# A nanobody against a bacterial methyltransferase family protein

The target is a bacterial methyltransferase family protein, with the sequence: MAAENPGTVIEIGLAYGSSALAIGEALISVGGKRHLILDPFQESEFRDAGWKAIRAAQLDGIATLLRERSQIALPRFATEGLSADAAFVDGSHVFHNVFIDLYYLQMVIRPGGLVVLDDYWWPGVATAAHYFETNLGWQSQEVANGTPGRLRALRLPESPVKSDFRRLTPFWL

The starting nanobody, numbered sequentially rather than by an antibody scheme, is: QVQLVESGGGLVQAEGSLRLSCLVSGDSSNILAIGWYRQAPGKQREFVARINYDDYKDYADSVRGRFTISKDNSKKTLYLQMGSLQPEDTAVYYCRLDSAKIYWGQGTQVTVSS

Predicted starting complex, target first:
Amino acid sequence: MAAENPGTVIEIGLAYGSSALAIGEALISVGGKRHLILDPFQESEFRDAGWKAIRAAQLDGIATLLRERSQIALPRFATEGLSADAAFVDGSHVFHNVFIDLYYLQMVIRPGGLVVLDDYWWPGVATAAHYFETNLGWQSQEVANGTPGRLRALRLPESPVKSDFRRLTPFWL
Amino acid sequence: QVQLVESGGGLVQAEGSLRLSCLVSGDSSNILAIGWYRQAPGKQREFVARINYDDYKDYADSVRGRFTISKDNSKKTLYLQMGSLQPEDTAVYYCRLDSAKIYWGQGTQVTVSS
């Protein structure tokens, strides 16, 4: 009777699959139910190497590869009421693409959920994240045991912060 | 609400064939993926095959080349054509639908005798 919304993690970008393997193993260990991976270029750019790695690790039952751009899939998820607990962002490094991904992720990731950005050392990635930190109440969390500056973990607020069109806190780095 | 009802299971001899059906009822709009999983006694549930929203099909390595997943949208039915069945394919087969929520059917037993 009591329906449990199973743990769902969204990953933007698959490439060669190293982060997806780690996420899939973590989900299994905590009883998570779904890993949604968005990568429209897996076949064309990587000859499906990342997906083949997921199959070889027998994670293809928990992971689903959606070969669709995040700019199309994430708005649809938001409209359909899909809720996820966390996201790993490892797609485009261009500011506006990262910004758009984060914008829609705030509608899909549950309050208090986690968003982890890869390649945070690129200015477009860092600057996009900083807007959400300084203007919308996302809070950084310590990332243990990693290359300095590569990963940024951000916790979404328990209550959404509304934008005030009369104010903009500078976010450029 | 979505309900999934599997059918078509049964007893079959090794090297035989069987077709499973999964009838989807209720509001089935906005499907991300729909597929089959199986669970043998004392084992964890494992992935078998899936059709994604873009009609891309994924198969577990253990069934690739022997099983074919398909769907008939007019009948709201998902199929699994199973060929070259072996005793290790013996399991309860479950239909799963991924949308905003995850739905499971009750399962249908497939038994492959040697």

All structures and judgments of binding here are predictions, and none has been tested by experiment.

## CDR3 and the target's N-terminus

The first variant makes the replacement Lys101Leu in CDR3, and predicted binding is stronger. The lysine only grazes target Arg34, whereas leucine rests against target Glu4 and Asn5. Nearby, binder Ile102 also reaches target Glu4, and binder Trp104 forms a backbone hydrogen bond with target Ala2. Closer pairing with the target's N-terminal strand seems to outweigh the loss of a salt bridge between binder Asp98 and target Arg34. This variant becomes the template, the design on which further replacements are made.

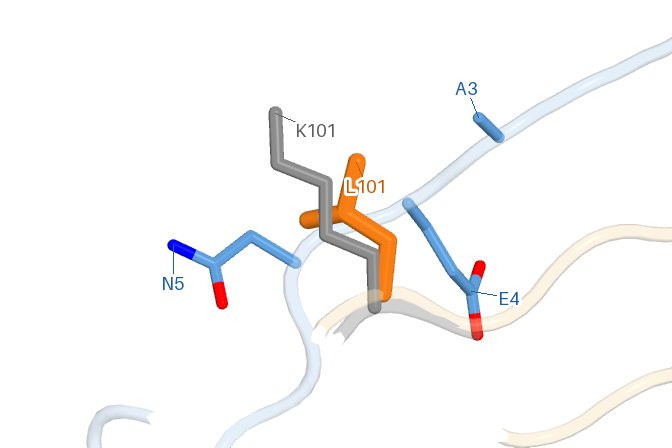
Lys101Leu beside target Ala3, Glu4 and Asn5, with the old side chain gray, the new one orange and target residues blue. Throughout, dashed lines are the polar contacts of just the one model drawn; the text counts only contacts that most of the models share.

## CDR2 and the target surface from Trp51 to Arg76

Tyr53Gln and Asp58Glu, both in CDR2, are made together, and the modelled interface deteriorates. Gln53 keeps the tyrosine's hydrogen bonds to target Glu68 and Arg76, but loses the ring's packing against those residues and target Leu66. The longer Glu58 still lies against target Trp51 but lacks the aspartate's hydrogen bond to it. Either loss could be responsible, and neither replacement is kept.

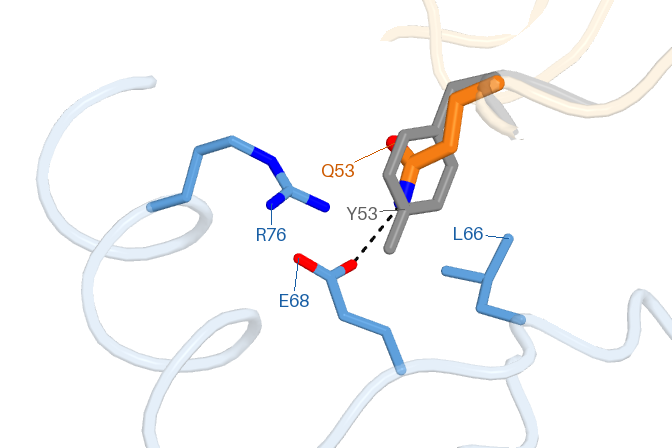
Tyr53Gln with target Leu66, Glu68 and Arg76.

Tyr56Thr, also in CDR2, is disfavored by the calculation. The tyrosine lies against target Arg67 and hydrogen-bonds to target Asp48, while threonine, probably too short to reach, has no lasting contact. Binder Arg50 also stops packing against target Thr64, and the salt bridge from binder Asp61 to target Arg55 disappears. Tyr56 stays.

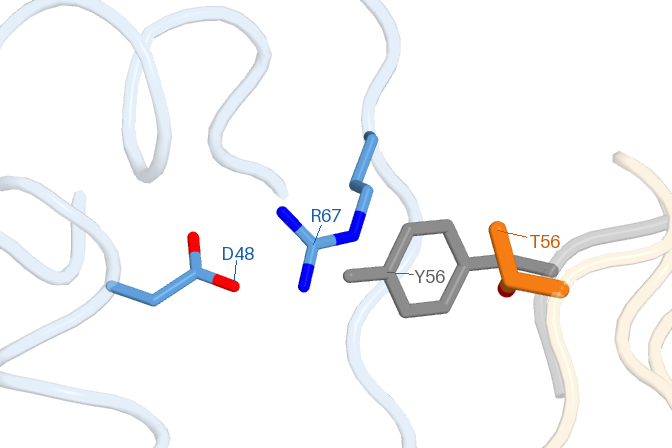
Tyr56Thr with target Asp48 and Arg67.

With Asn52Thr in the same loop, the modelled interface improves. Asparagine hydrogen-bonds to the backbone of target Leu65, and threonine trades that bond for contact with target Leu66. A small, branched side chain bearing a methyl group plausibly suits this nonpolar spot on the strand. Thr52 joins Leu101 in the template.

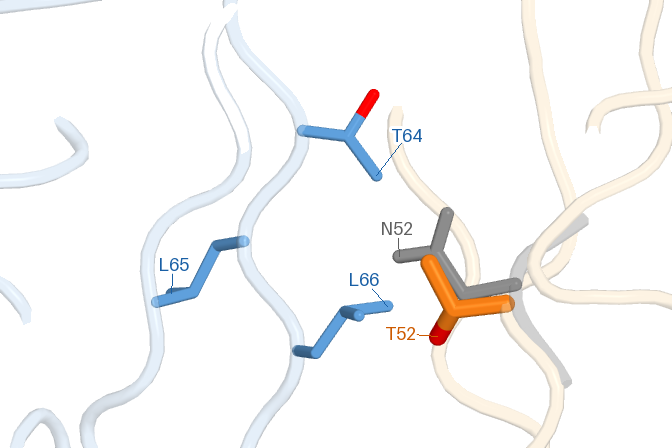
Asn52Thr with target Thr64, Leu65 and Leu66.

The variant with Asp58Phe in CDR2 is much less likely to bind, by the model. Phenylalanine touches target Trp51, Arg55 and Asp60, but cannot make the aspartate's hydrogen bond to Trp51. The nanobody shifts, gaining some contacts but separating binder Leu32 from target Phe77 and loosening binder Tyr37 from target Gly61. The ring appears to fit only by disturbing the wider interface, and Asp58 is retained.

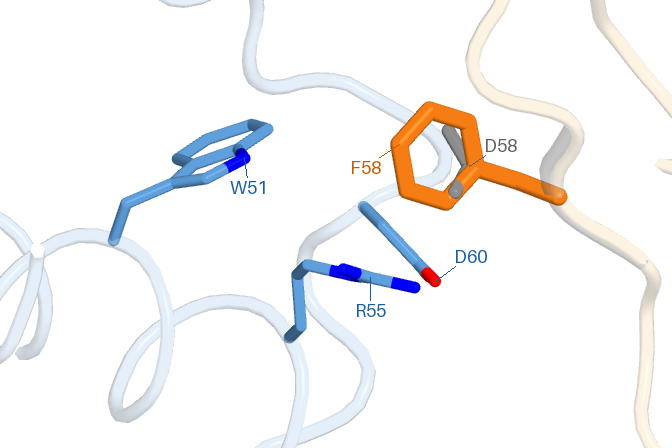
Asp58Phe with target Trp51, Arg55 and Asp60, the old binder laid onto the new pose.

After Asp54Tyr, again in CDR2, predicted binding is far weaker. The aspartate accepts a hydrogen bond from the backbone of target Arg67. With tyrosine, the model cannot place the nanobody reliably, so no new contacts can be read. Losing a short acceptor and adding bulk are both possible causes. The template is unchanged.

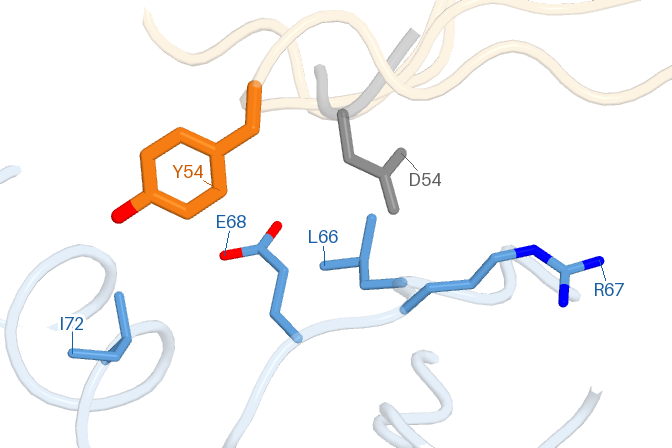
Asp54Tyr with target Leu66, Arg67, Glu68 and Ile72.

## CDR3 and CDR2 along the target's strands and loops

In CDR3, Tyr103Asn is strongly disfavored. The tyrosine covers target Ala3, while the smaller, polar asparagine holds no consistent contact. Binder Ala100 loses target Leu82, although binder Leu32 picks up that residue and target Leu36. The ring may help seat CDR3 on the N-terminal strand, but these modest changes do not fully explain so large a drop. Tyr103 remains.

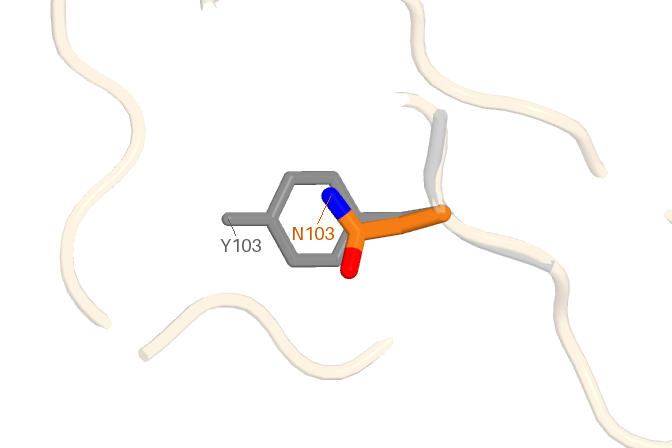
Tyr103Asn, with the old binder laid onto the new pose and no target residue near enough to draw.

Back in CDR2, Asp54Phe makes the modelled interface deteriorate sharply. Phenylalanine has no acceptor to replace the aspartate's bond to the backbone of target Arg67, and the binder's placement is again uncertain. Since both rings give this result, tyrosine's hydroxyl is unlikely to have been the problem. The template keeps Asp54.

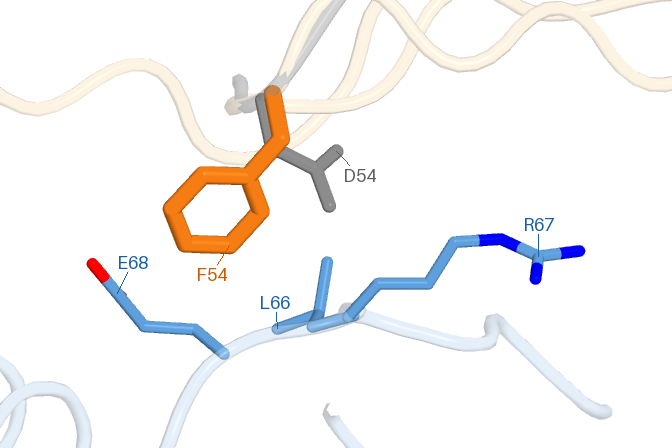
Asp54Phe with target Leu66, Arg67 and Glu68, the variant laid onto the earlier design's pose.

The next variant combines Arg50Asn and Asp54Ser in CDR2, and predicted binding is much weaker. Arg50 hydrogen-bonds to the backbones of target Asp60 and Ala63 and to target Thr64, against which it also packs. The shorter asparagine maintains none of this. Ser54 gives up the bond to target Arg67 and only brushes target Glu68. The nanobody moves, and binder Tyr37 exchanges its hydrogen bond to target Gly61 for one to target Asp60. With two sets of backbone bonds lost at once, the cost cannot be assigned to either replacement, and both are dropped.

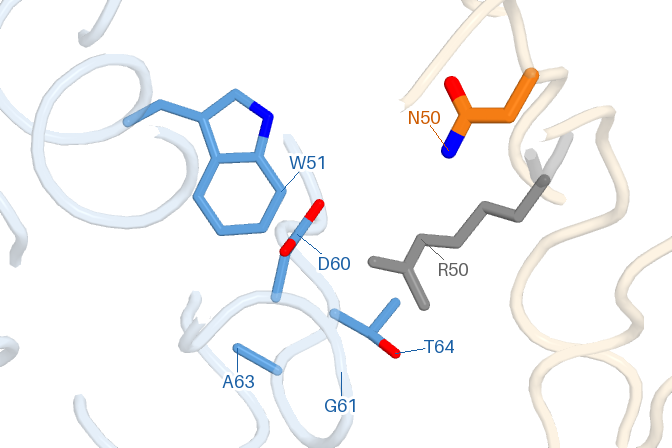
Arg50Asn with target Trp51, Asp60, Gly61, Ala63 and Thr64.

## CDR1 and CDR2 around target Thr64 to Arg67

Pairing Ala33Gln in CDR1 with Tyr53Gln in CDR2 is heavily disfavored by the calculation. Alanine scarcely reaches target Thr64, whereas Gln33 presses against it and forms a hydrogen bond. Gln53 engages target Arg76 but loses the tyrosine's contacts with target Leu66 and Glu68. Elsewhere, binder Arg50 gains a salt bridge to target Asp60, while binder Tyr37 lets go of target Gly61. The new polar contacts apparently do not repay the losses, and the template stands.

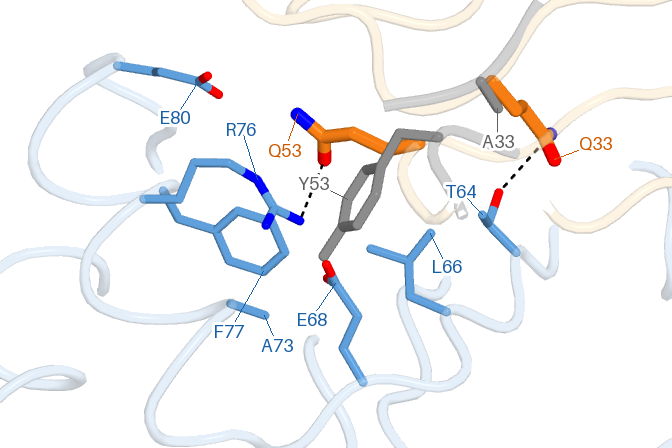
Tyr53Gln and Ala33Gln with target residues including Thr64, Leu66, Glu68 and Arg76.

Ala33Gln alone also leaves the nanobody far less likely to bind, by the model. Where alanine sits lightly beside target Thr64, glutamine yields no dependable arrangement of the complex. This replacement is therefore enough for a large drop without any change at binder position 53, perhaps because space is tight. It is not adopted.

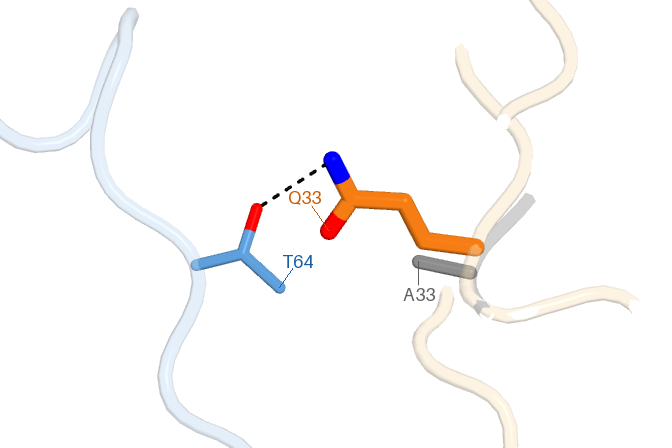
Ala33Gln with target Thr64.

Thr52Tyr in CDR2 greatly weakens predicted binding. Threonine fits against target Leu66, but with tyrosine the model settles on no convincing binding mode. Asparagine and threonine are both accommodated here, which suggests that the ring is too large. Thr52 is kept.

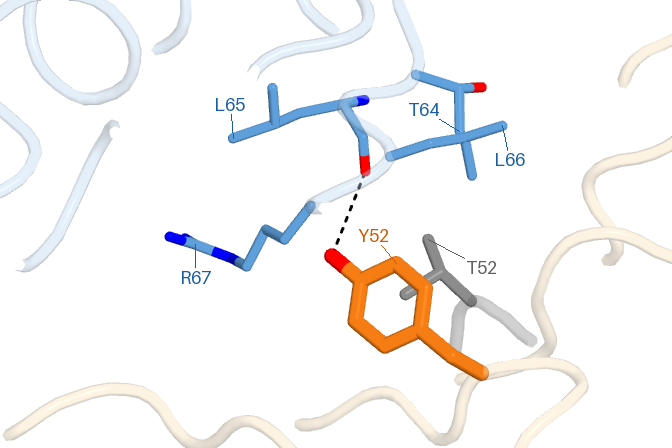
Thr52Tyr with target Thr64, Leu65, Leu66 and Arg67.

With Tyr56Phe in CDR2, the modelled interface is essentially unchanged. Phenylalanine preserves the packing against target Arg67 and gives up the hydroxyl's hydrogen bond, which in this template goes to target Glu43. Together with the threonine variant, this suggests that the ring matters more than the hydroxyl. With no clear gain, the template retains tyrosine.

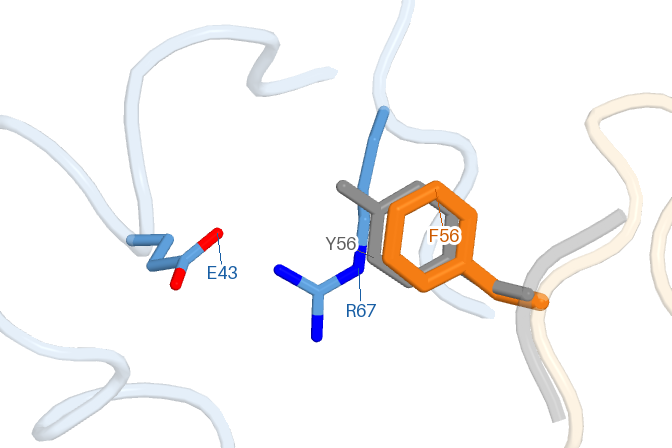
Tyr56Phe with target Glu43 and Arg67.

The calculation strongly disfavors Ala33His in CDR1. Histidine turns alanine's glancing contact with target Thr64 into packing and a hydrogen bond, and the only loss elsewhere is between binder Arg64 and target Arg55. These contacts do not explain the result. Crowding, or the cost of burying a polar group, would fit both histidine and glutamine. Ala33 stays.

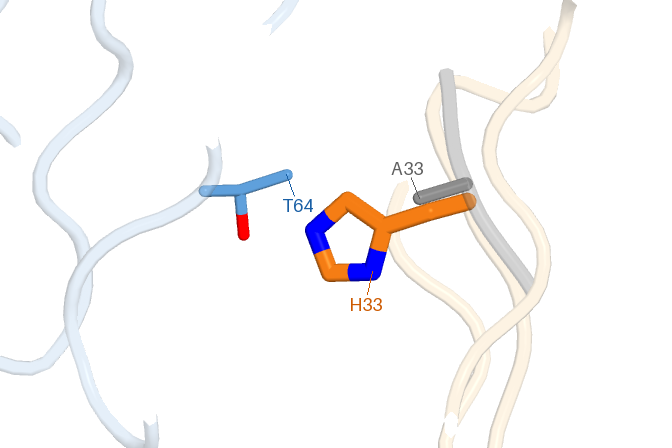
Ala33His with target Thr64.

## Aliphatic side chains in CDR1 and CDR3

Leu32Ile in CDR1 is combined with Ile102Val in CDR3, and predicted binding is stronger. Leucine contacts only target Phe77, while isoleucine also reaches target Leu36 and Leu66, spanning a hydrophobic patch between strands and a helix. Val102 preserves the isoleucine's backbone hydrogen bond with target Glu4 and its packing against target Glu4, Pro6 and Arg34. Binder Ala100 loses target Leu82, and binder Leu101 loses target Glu4. The broader packing at position 32 is a plausible source of the gain, but neither replacement is tested alone. Both are carried forward.

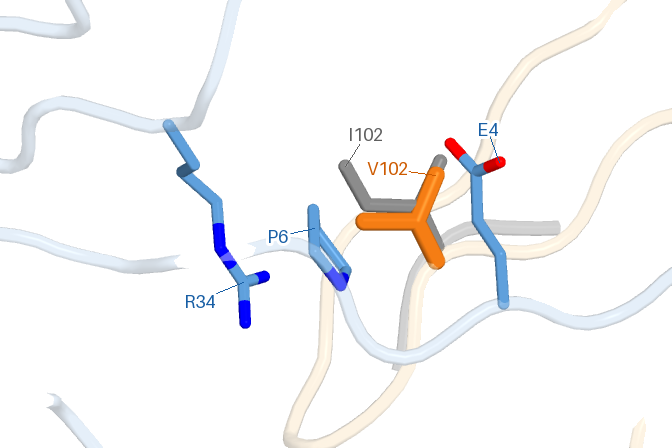
Ile102Val with target Glu4, Pro6 and Arg34.

## The interface as a whole

The best design carries Leu32Ile, Asn52Thr, Lys101Leu and Ile102Val. Its interface is modelled with confidence, and its predicted binding is far stronger than that of the starting nanobody.

Its sequence is: QVQLVESGGGLVQAEGSLRLSCLVSGDSSNIIAIGWYRQAPGKQREFVARITYDDYKDYADSVRGRFTISKDNSKKTLYLQMGSLQPEDTAVYYCRLDSALVYWGQGTQVTVSS

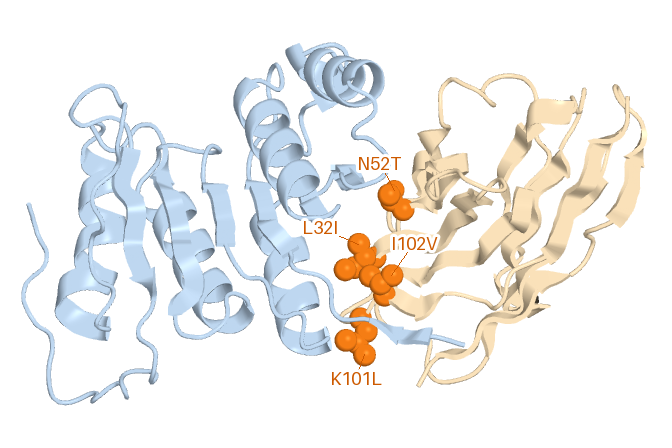
The final complex, with the target pale blue, the binder pale orange and side chains that differ from the start as orange spheres.

Along the target's N-terminal strand, the predictions favor a CDR3 with leucine rather than lysine at 101, a branched aliphatic residue at 102 and tyrosine at 103. Backbone hydrogen bonds to target Ala2, Glu4 and Arg34 hold this stretch in place. Over target Leu36, Leu66 and Phe77, the favored design has compact nonpolar packing from binder Ile32, joined at Leu66 by binder Thr52. It also has an aromatic ring at 56 against target Arg67, with the hydroxyl apparently optional.

The modelled polar anchors are binder Arg50, Asp54 and Tyr37, which bond to the target's backbone, and binder Asp58, which bonds to target Trp51. Binder Tyr53 adds packing across target Leu66, Glu68 and Arg76. The evidence for Arg50 and Tyr53 comes only from paired replacements, and Tyr37 is never varied.

The predictions argue against enlarging Ala33 to glutamine or histidine, placing aromatic rings at 52, 54 or 58, and swapping the rings at 56 or 103 for small polar side chains. Overall, they favor modest improvements in nonpolar fit that leave the binder's pose and polar anchors intact.